The target is the GrpB protein from Bacillota: MPGLCAKPIIDILLVVKDSADESAYVPDLEEDGYTLRIREPDWFQHRLFKGPDTDINLHVFSKGSSEIDRMLRFRNWLRINHSDRDKYANVKRNLAHRKWKHVQDYADAKGSIVQEIMGRANVVNEKKG

The starting binder is an antibody Fv: VH: EVQLQQSGPGLVKPSQTLSLTCAISGDAIGGILKRWNWIRQSPSRGLEWLGRTRRRSKKPNDYAVSVKSRITINPDTSKNQFSLQLNSVTPEDTAVYYCARFVFVFIIDDDYDDNYVWGQGTMVTVSS VL: QAVVTQPASVSGSPGQSITISCTGTSSDDEYSNFFSWYQQHPGKAPKLIIYEHDERASGISYRFSGSKSGNTASLTISGLQAEDEANYYCSSEDFKVSFGGGTKVTVL

Modelled complex:
């Protein structure tokens, strides 16, 4: 039976020494069943891999990238803010019901809720210093 | 609650195969975010990671260089277990053997759970 | 593969703070290593106390804290208590796992 009930995509972060040096890490990811789908050299040298199933997006950034800090602040905020955690989970479930030709279209559709939540997380972090 | 329960013989003769099993409850071995590992500990070597399963059954497992030629780790999804086989053992292989579920990446999802679970340990002695 | 080193022993009196360092020996690893800390009492399996350098595992007292600077991770135990006497292991984690040699903490 085709998958009529899609699971939310799980976003995973991998930190490497230099994400532009693909030969240093891509073979390991391919051994684990990941496939490179997005290359964004002009945005933090970002790489996005799809897992062996369509329910994982693996984000790769270089050590020291400020985007790593932003993603971890997002995760840590969701761990302590149940309202935003539920809101984010609902958006991801809604997006999981759609067919996506390109992974970038999924990322763009998710961007609004991520930006909204990060707005709240950044205010709290600035006050705590 | 995830628990790892180990089983297998505690005494193995030199040149034979050490064989241990790790049964998983409260989680599924086929989970895409977790890795299933074997670790051993001896007074002379401390904690030594031996290897782990890969998610995909077609891909080779990761093994520590020190045992790569003698080790096999096999998942068994039908029994929700994974095993360790270490061939041609010597007294140097005497150790407490642990199975463990480890994490190697950051999960952004708010359903994160503790992915660092250890079995109870099995003392294996290799002697005549 | 990354090799991590930590001191063989550290001691302190009850109520004091102690710090255990853990240093990776390879700065050229392809992967950015994430440090974890384990506590092990005699006869028991290792118990995770800190992961991702400074995140406390579930149920771990905030007397335990972790930090990282460069290739060096630190575990600090504040308000030292008798039950903290144990071996402490750091590990460096990415696609591959390396353990330190262990630090015996003695409470005087």
């Amino acid at each position: 039976m085709p998958g009529l009930c899609a699971k939310p995509i799980i976003d995973i972060l991998l930190v490497v020494k230099d994400s532009a040096d693909e030969s240093a890490y891509v073979p390991d990811l391919e051994e684990d069943g990941y496939t490179l789908r997005i290359r964004e050299p002009d945005w933090f040298q970002h790489r996005l891999f799809k897992g062996p199933d369509t329910d994982i997006n693996l984000h790769v950034f270089s050590k020291g990238s400020s985007e790593i800090d932003r993603m971890l602040r997002f995760r840590n905020w969701l761990r302590i803010n149940h309202s935003d955690r539920d809101k984010y989970a609902n958006v991801k479930r809604n997006l999981a019901h759609r067919k996506w030709k390109h992974v970038q279209d999924y990322a763009d559709a998710k961007g609004s809720i991520v930006q909204e939540i990060m707005g709240r997380a950044n205010v709290v972090n600035e006050k705590k210093g | 609650e995830v628990q790892l329960q180990q089983s297998g013989p505690g005494l193995v003769k030199p040149s034979q195969t050490l064989s241990l099993t790790c049964a998983i409850s409260g989680d599924a071995i086929g989970g895409i975010l977790k890795r299933w590992n074997w670790i051993r500990q001896s007074p002379s070597r401390g904690l030594e990671w031996l290897g782990r399963t890969r998610r995909r059954s077609k891909k080779p497992n990761d093994y520590a260089v020190s045992v790569k030629s003698r080790i096999t780790i096999n998942p068994d999804t039908s029994k929700n277990q994974f095993s360790l086989q270490l061939n041609s053992v010597t007294p140097e292989d005497t150790a407490v053997y642990y199975c463990a579920r480890f994490v190697f990446v950051f999960i952004i999802d708010d359903d994160y759970d503790d992915n660092y679970v250890w079995g109870q340990g099995t003392m294996v002695t290799v002697s005549s | 593969q990354a090799v991590v080193t930590q001191p063989a022993s550290v001691s302190g009196s009850p109520g004091q703070s102690i710090t255990i360092s853990c240093t990776g020996t390879s700065s050229d690893d392809e992967y950015s290593n994430f440090f974890s800390w384990y506590q092990q009492h005699p006869g028991k399996a290792p118990k995770l106390i800190i992961y991702e350098h400074d995140e406390r595992a579930s149920g771990i007292s905030y007397r335990f804290s972790g930090s990282k600077s460069g290739n060096t991770a630190s575990l600090t135990i504040s308000g030292l208590q008798a039950e903290d006497e144990a071996n402490y292991y750091c590990s460096s984690e990415d696609f591959k796992v390396s353990f330190g040699g262990g630090t015996k903490v003695t409470v005087l």

Binder residues carry HC (heavy chain) or LC (light chain), bare residues are the target's, and numbering is sequential along each chain. The site centers on the strand around D11–L14 and the helical stretch M71–R85. In CDR-H3, HC F106 and HC I108 hydrogen-bond to the backbone of L13 and D11, while HC D109 and HC D110 form salt bridges with K92 and R85. LC E52 pairs with R75, and LC E55 with R79.

All structures and binding effects here are computed, not measured. Each mutant is built on and compared with the incumbent, the best design so far.

Problem 1. What do HC R35N, LC D28E and LC F95Y do together?

Solution. Binding is predicted to be essentially unchanged, so the incumbent stays. None of the original residues holds the target consistently, and of the replacements only LC E28 reaches it, grazing K17.

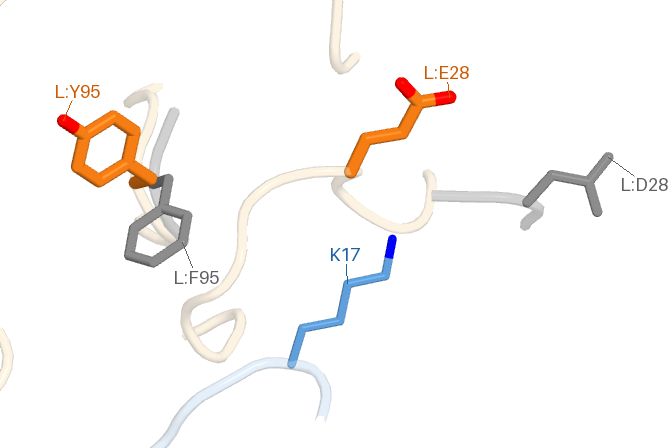
LC F95Y and LC D28E near K17, with old side chains gray, new ones orange and target residues blue. The close-ups each come from a single predicted structure, whose polar contacts are dashed; only those that persist from model to model count as bonds in the text.

Problem 2. How does LC S32R fare with LC F95Y?

Solution. The pair is predicted to weaken binding, and the mutant cannot be placed reliably. LC F95Y was tolerated in Problem 1, so suspicion falls on the arginine, which puts positive charge where serine brushed K63.

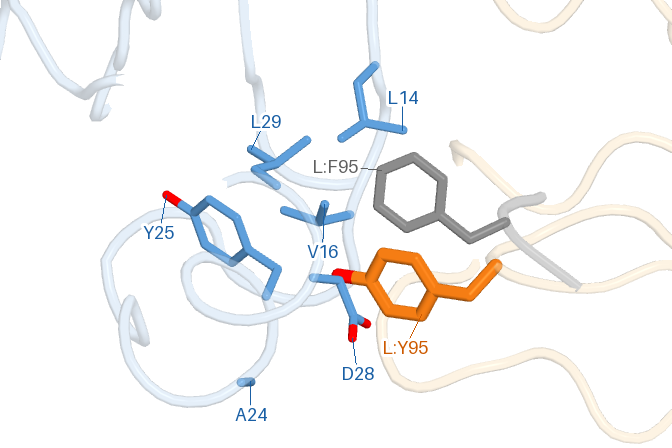
LC F95Y with L14, V16, A24, Y25, D28 and L29.

Problem 3. What follows from HC R54H, LC S32N and LC E52L?

Solution. They are computed to be unfavorable, with an uncertain binding mode. HC R54 and LC S32 only skim D28 and K63, respectively. Leucine cannot reproduce the salt bridge from LC E52 to R75, a plausible but unisolated cause.

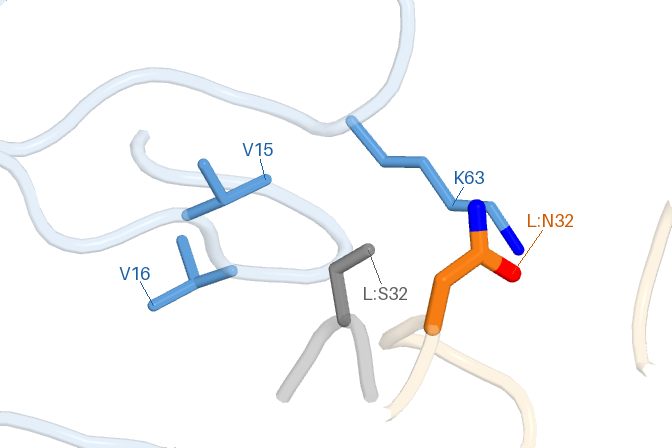
LC S32N with V15, V16 and K63.

Problem 4. What about HC D109K, HC D110R and LC S32R?

Solution. Predicted binding weakens, and no dependable pose emerges. The aspartates paired with K92 and R85, and the serine lay near K63. Every mutation thus brings positive charge toward positive charge, suggesting repulsion.

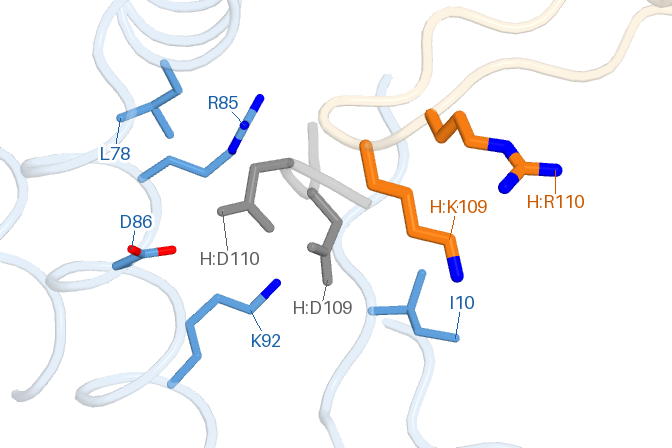
HC D109K and HC D110R with I10, L78, R85, D86 and K92.

Problem 5. How do HC K59R, HC F106L and LC E30G compare with the incumbent?

Solution. This mutant is computed to be unfavorable, and its placement is unresolved. Only HC F106 had lasting contacts, against L13 and L72. Leucine may fill that space less well, or glycine may loosen CDR-L1.

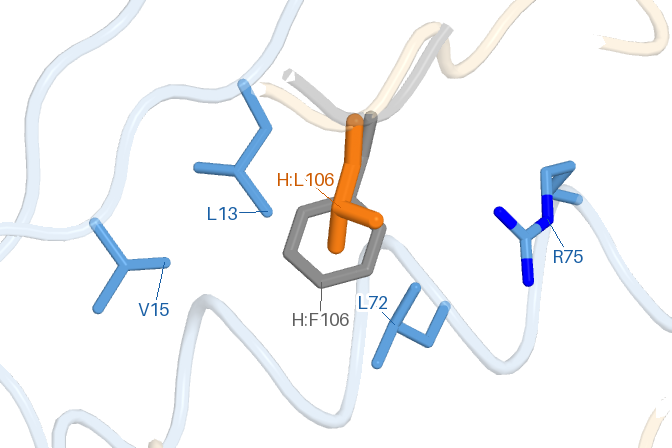
HC F106L with L13, V15, L72 and R75.

Problem 6. What happens with HC D109Q, LC E52D and LC F95W?

Solution. The combination is predicted to weaken binding and yields no trustworthy pose. Glutamine removes the charge facing K92, the shorter aspartate may struggle to reach R75, and tryptophan adds bulk where there was no stable contact. Any could be responsible.

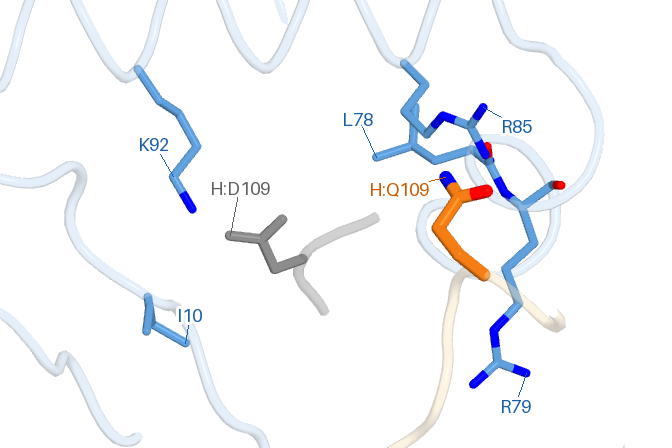
HC D109Q with I10, L78, R79, R85 and K92.

Problem 7. What does HC R56S do alone?

Solution. It is computed to be about neutral, and the incumbent stands. This CDR-H2 arginine only grazes D32, and serine only grazes E31, so its charge seems to contribute little.

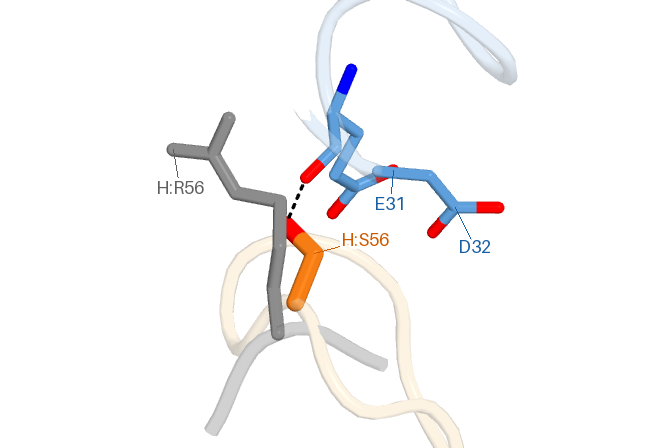
HC R56S with E31 and D32.

Problem 8. What is the effect of HC I108L, HC D109N and LC S32D?

Solution. They are predicted to strengthen binding greatly, and this mutant becomes the incumbent. HC L108 keeps the backbone bond to D11 and contact with L13 and M71, trading F74 for I12. HC N109 gives up the K92 salt bridge, instead hydrogen-bonding to the backbone of I9 and D11 and resting on I10. LC D32 meets V15 and forms a salt bridge with K63.

Elsewhere, the HC I107 backbone bonds to R75, LC Y31 reaches L14, and LC E55 bonds to N76. A closer fit along the strand and better charge matching are both plausible, but no single mutation can take the credit.

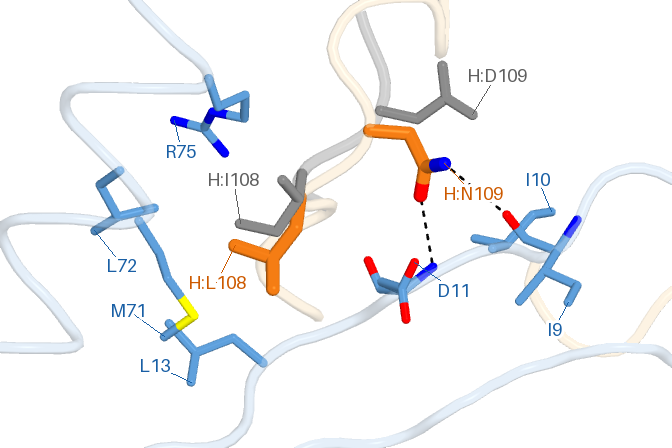
HC I108L and HC D109N with I9, I10, D11, L13, M71, L72 and R75.

Problem 9. How do HC F106L and LC F95R fare?

Solution. Predicted binding hardly moves, so neither is kept. Leucine retains the backbone bond and packing with L13 but loses L72. LC R95 drops the contact that phenylalanine now makes with L14, while HC K59 gains a salt bridge to E31. The aromatic rings appear dispensable here.

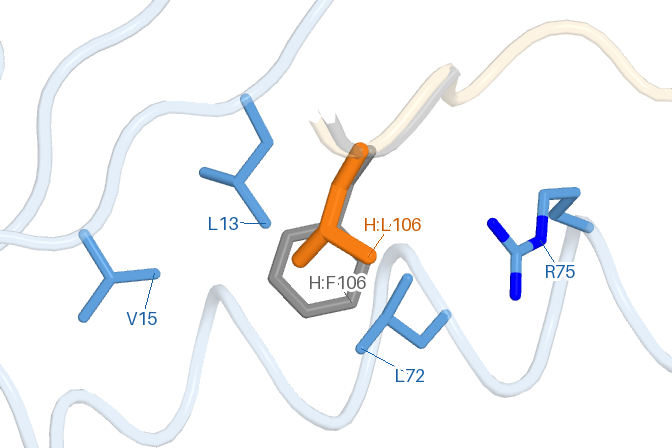
HC F106L with L13, V15, L72 and R75.

Problem 10. What about HC K59R with HC F106I?

Solution. The pair is computed to be favorable and gives a new incumbent. Lysine merely lay against D32, whereas arginine forms a salt bridge with it and also touches E31. Isoleucine holds L13 as before, without L72, and its branched side chain suits a strand conformation. Either change could supply the gain, which comes despite LC D32 losing its K63 salt bridge.

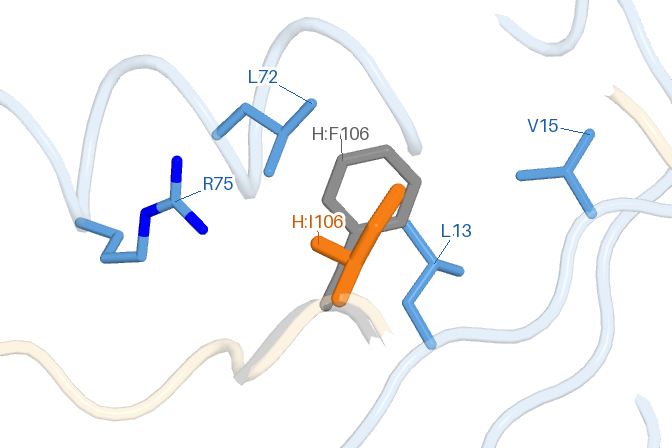
HC F106I with L13, V15, L72 and R75.

Problem 11. What do HC I107P and LC E55Q do?

Solution. Together they are predicted to weaken binding. Proline keeps the backbone bond to R75, and glutamine bonds to R79 instead of N76. Despite new packing on L14, HC N109 loses I10, HC D110 loses L78, and HC D114 loses its salt bridge to R79, suggesting that CDR-H3 shifts.

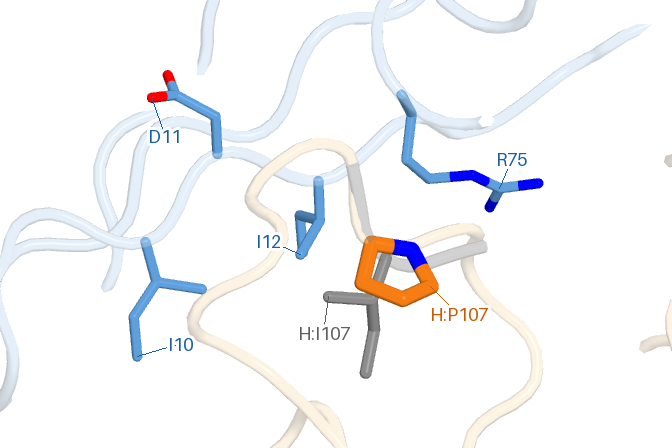
HC I107P with I10, D11, I12 and R75.

Problem 12. How do HC R56K, HC L108T and LC E52Q fare?

Solution. They are computed to be strongly unfavorable, leaving the pose in doubt. HC R56 now bonds to the backbone of E31 and D32, which lysine may not match. Threonine offers less nonpolar surface to I12, L13 and M71, and glutamine cannot form the R75 salt bridge. These effects cannot be separated.

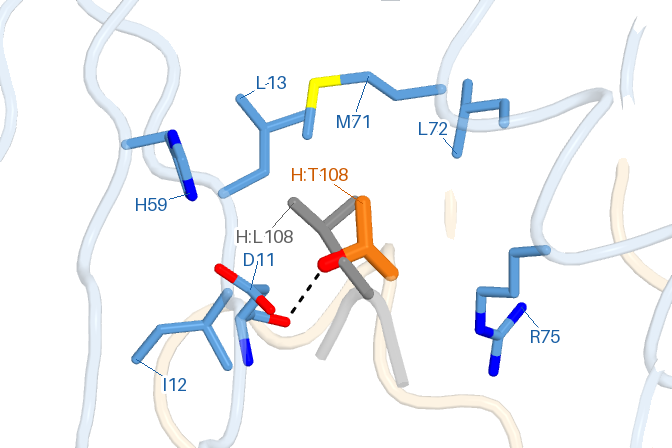
HC L108T with D11, I12, L13, H59, M71, L72 and R75.

Problem 13. What does LC Y31E do alone?

Solution. It is predicted to weaken binding sharply. This CDR-L1 tyrosine nestles against L14, V16 and Y25 and hydrogen-bonds to D28, whereas glutamate only brushes K63. LC E30 also loses its backbone bond to K17 and its contact with A24. A largely nonpolar patch bordered by an acid is probably a poor home for a carboxylate.

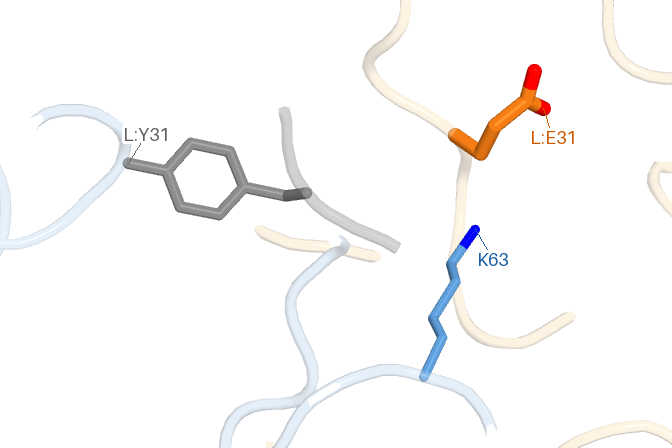
LC Y31E with K63.

Problem 14. What is the effect of HC R56M?

Solution. Methionine is predicted to strengthen binding and joins the incumbent. Arginine's bonds to the backbone of E31 and D32 disappear, leaving only a glancing contact with E31. The contacts do not explain the gain, though the result agrees with Problem 7 that positive charge is unnecessary here.

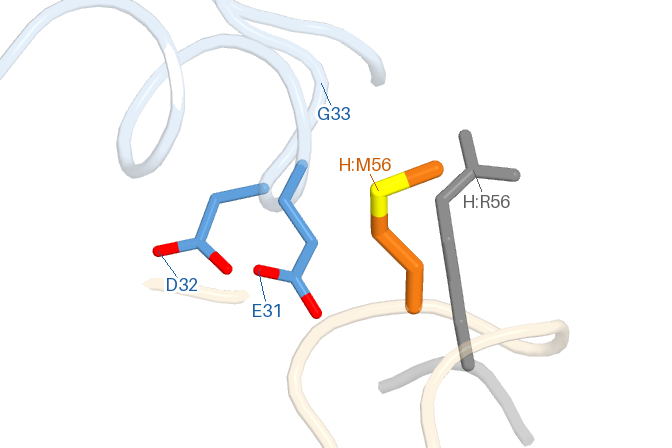
HC R56M with E31, D32 and G33.

Problem 15. What follows from HC M56F and HC N109K?

Solution. The computed effect is strongly unfavorable, with no reliable placement. Phenylalanine adds rigid bulk near E31, and lysine removes the amide that bonds to the I9 and D11 backbone. Lysine at HC 109 also featured in Problem 4, making it a suspect, though it is never tested alone.

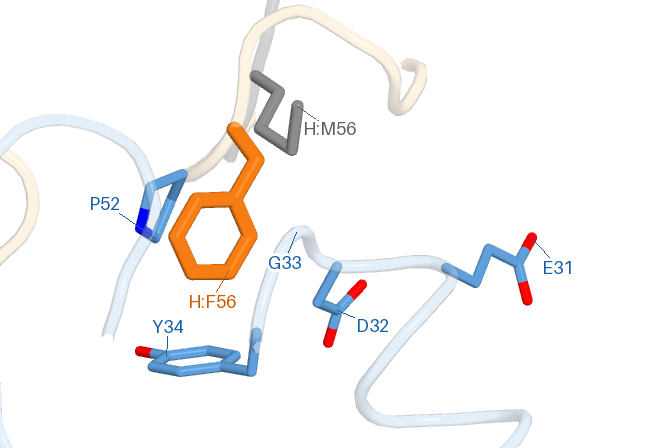
HC M56F with E31, D32, G33, Y34 and P52.

Problem 16. What does HC I107P do alone?

Solution. It is predicted to weaken binding substantially. The backbone bond to R75 survives, but in CDR-H1, HC I32 loses P52 and I56, and HC L33 loses I10. New contacts with D32, L14 and R85 do not compensate. Proline's constrained backbone may reposition CDR-H3 and its neighbors, which could also account for Problem 11.

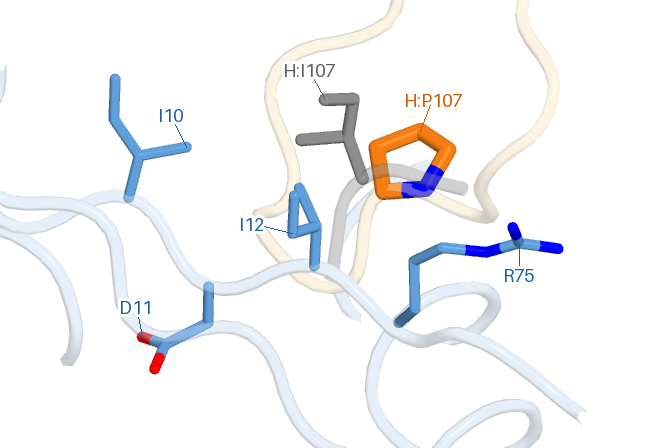
HC I107P with I10, D11, I12 and R75.

The best design is the mutant from Problem 14, carrying HC R56M, HC K59R, HC F106I, HC I108L, HC D109N and LC S32D. Its interface is modelled with confidence, and it is predicted to bind far more strongly than the starting design.

Its sequence is: VH: EVQLQQSGPGLVKPSQTLSLTCAISGDAIGGILKRWNWIRQSPSRGLEWLGRTRRMSKRPNDYAVSVKSRITINPDTSKNQFSLQLNSVTPEDTAVYYCARFVFVIILNDDYDDNYVWGQGTMVTVSS VL: QAVVTQPASVSGSPGQSITISCTGTSSDDEYDNFFSWYQQHPGKAPKLIIYEHDERASGISYRFSGSKSGNTASLTISGLQAEDEANYYCSSEDFKVSFGGGTKVTVL

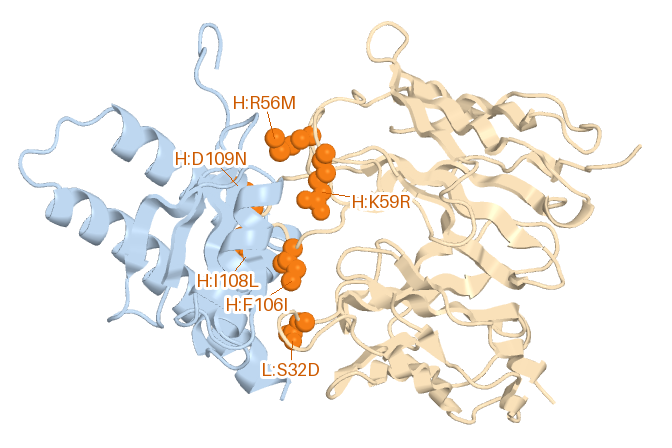
The final complex, with the target pale blue, the binder pale orange and side chains that differ from the start as orange spheres.

Against this target, the predictions favor a CDR-H3 that pairs with the backbone of D11 and L13, with hydrophobic side chains at HC 106 and HC 108 and asparagine at HC 109. They favor tyrosine at LC 31 for the L14, V16 and Y25 patch, and methionine over arginine at HC 56. The best model also sets HC I32 and HC L33 against I56, acids at LC 52, HC 110 and HC 114 against R75, R85 and R79, aspartate at LC 32 beside K63, and arginine at HC 59 against E31 and D32.

The clearest things to avoid, each predicted to be costly alone, are proline at HC 107 and glutamate at LC 31. Combined mutations also argue, less firmly, against positive charge at HC 109, HC 110 or LC 32, threonine at HC 108, and replacing LC E52.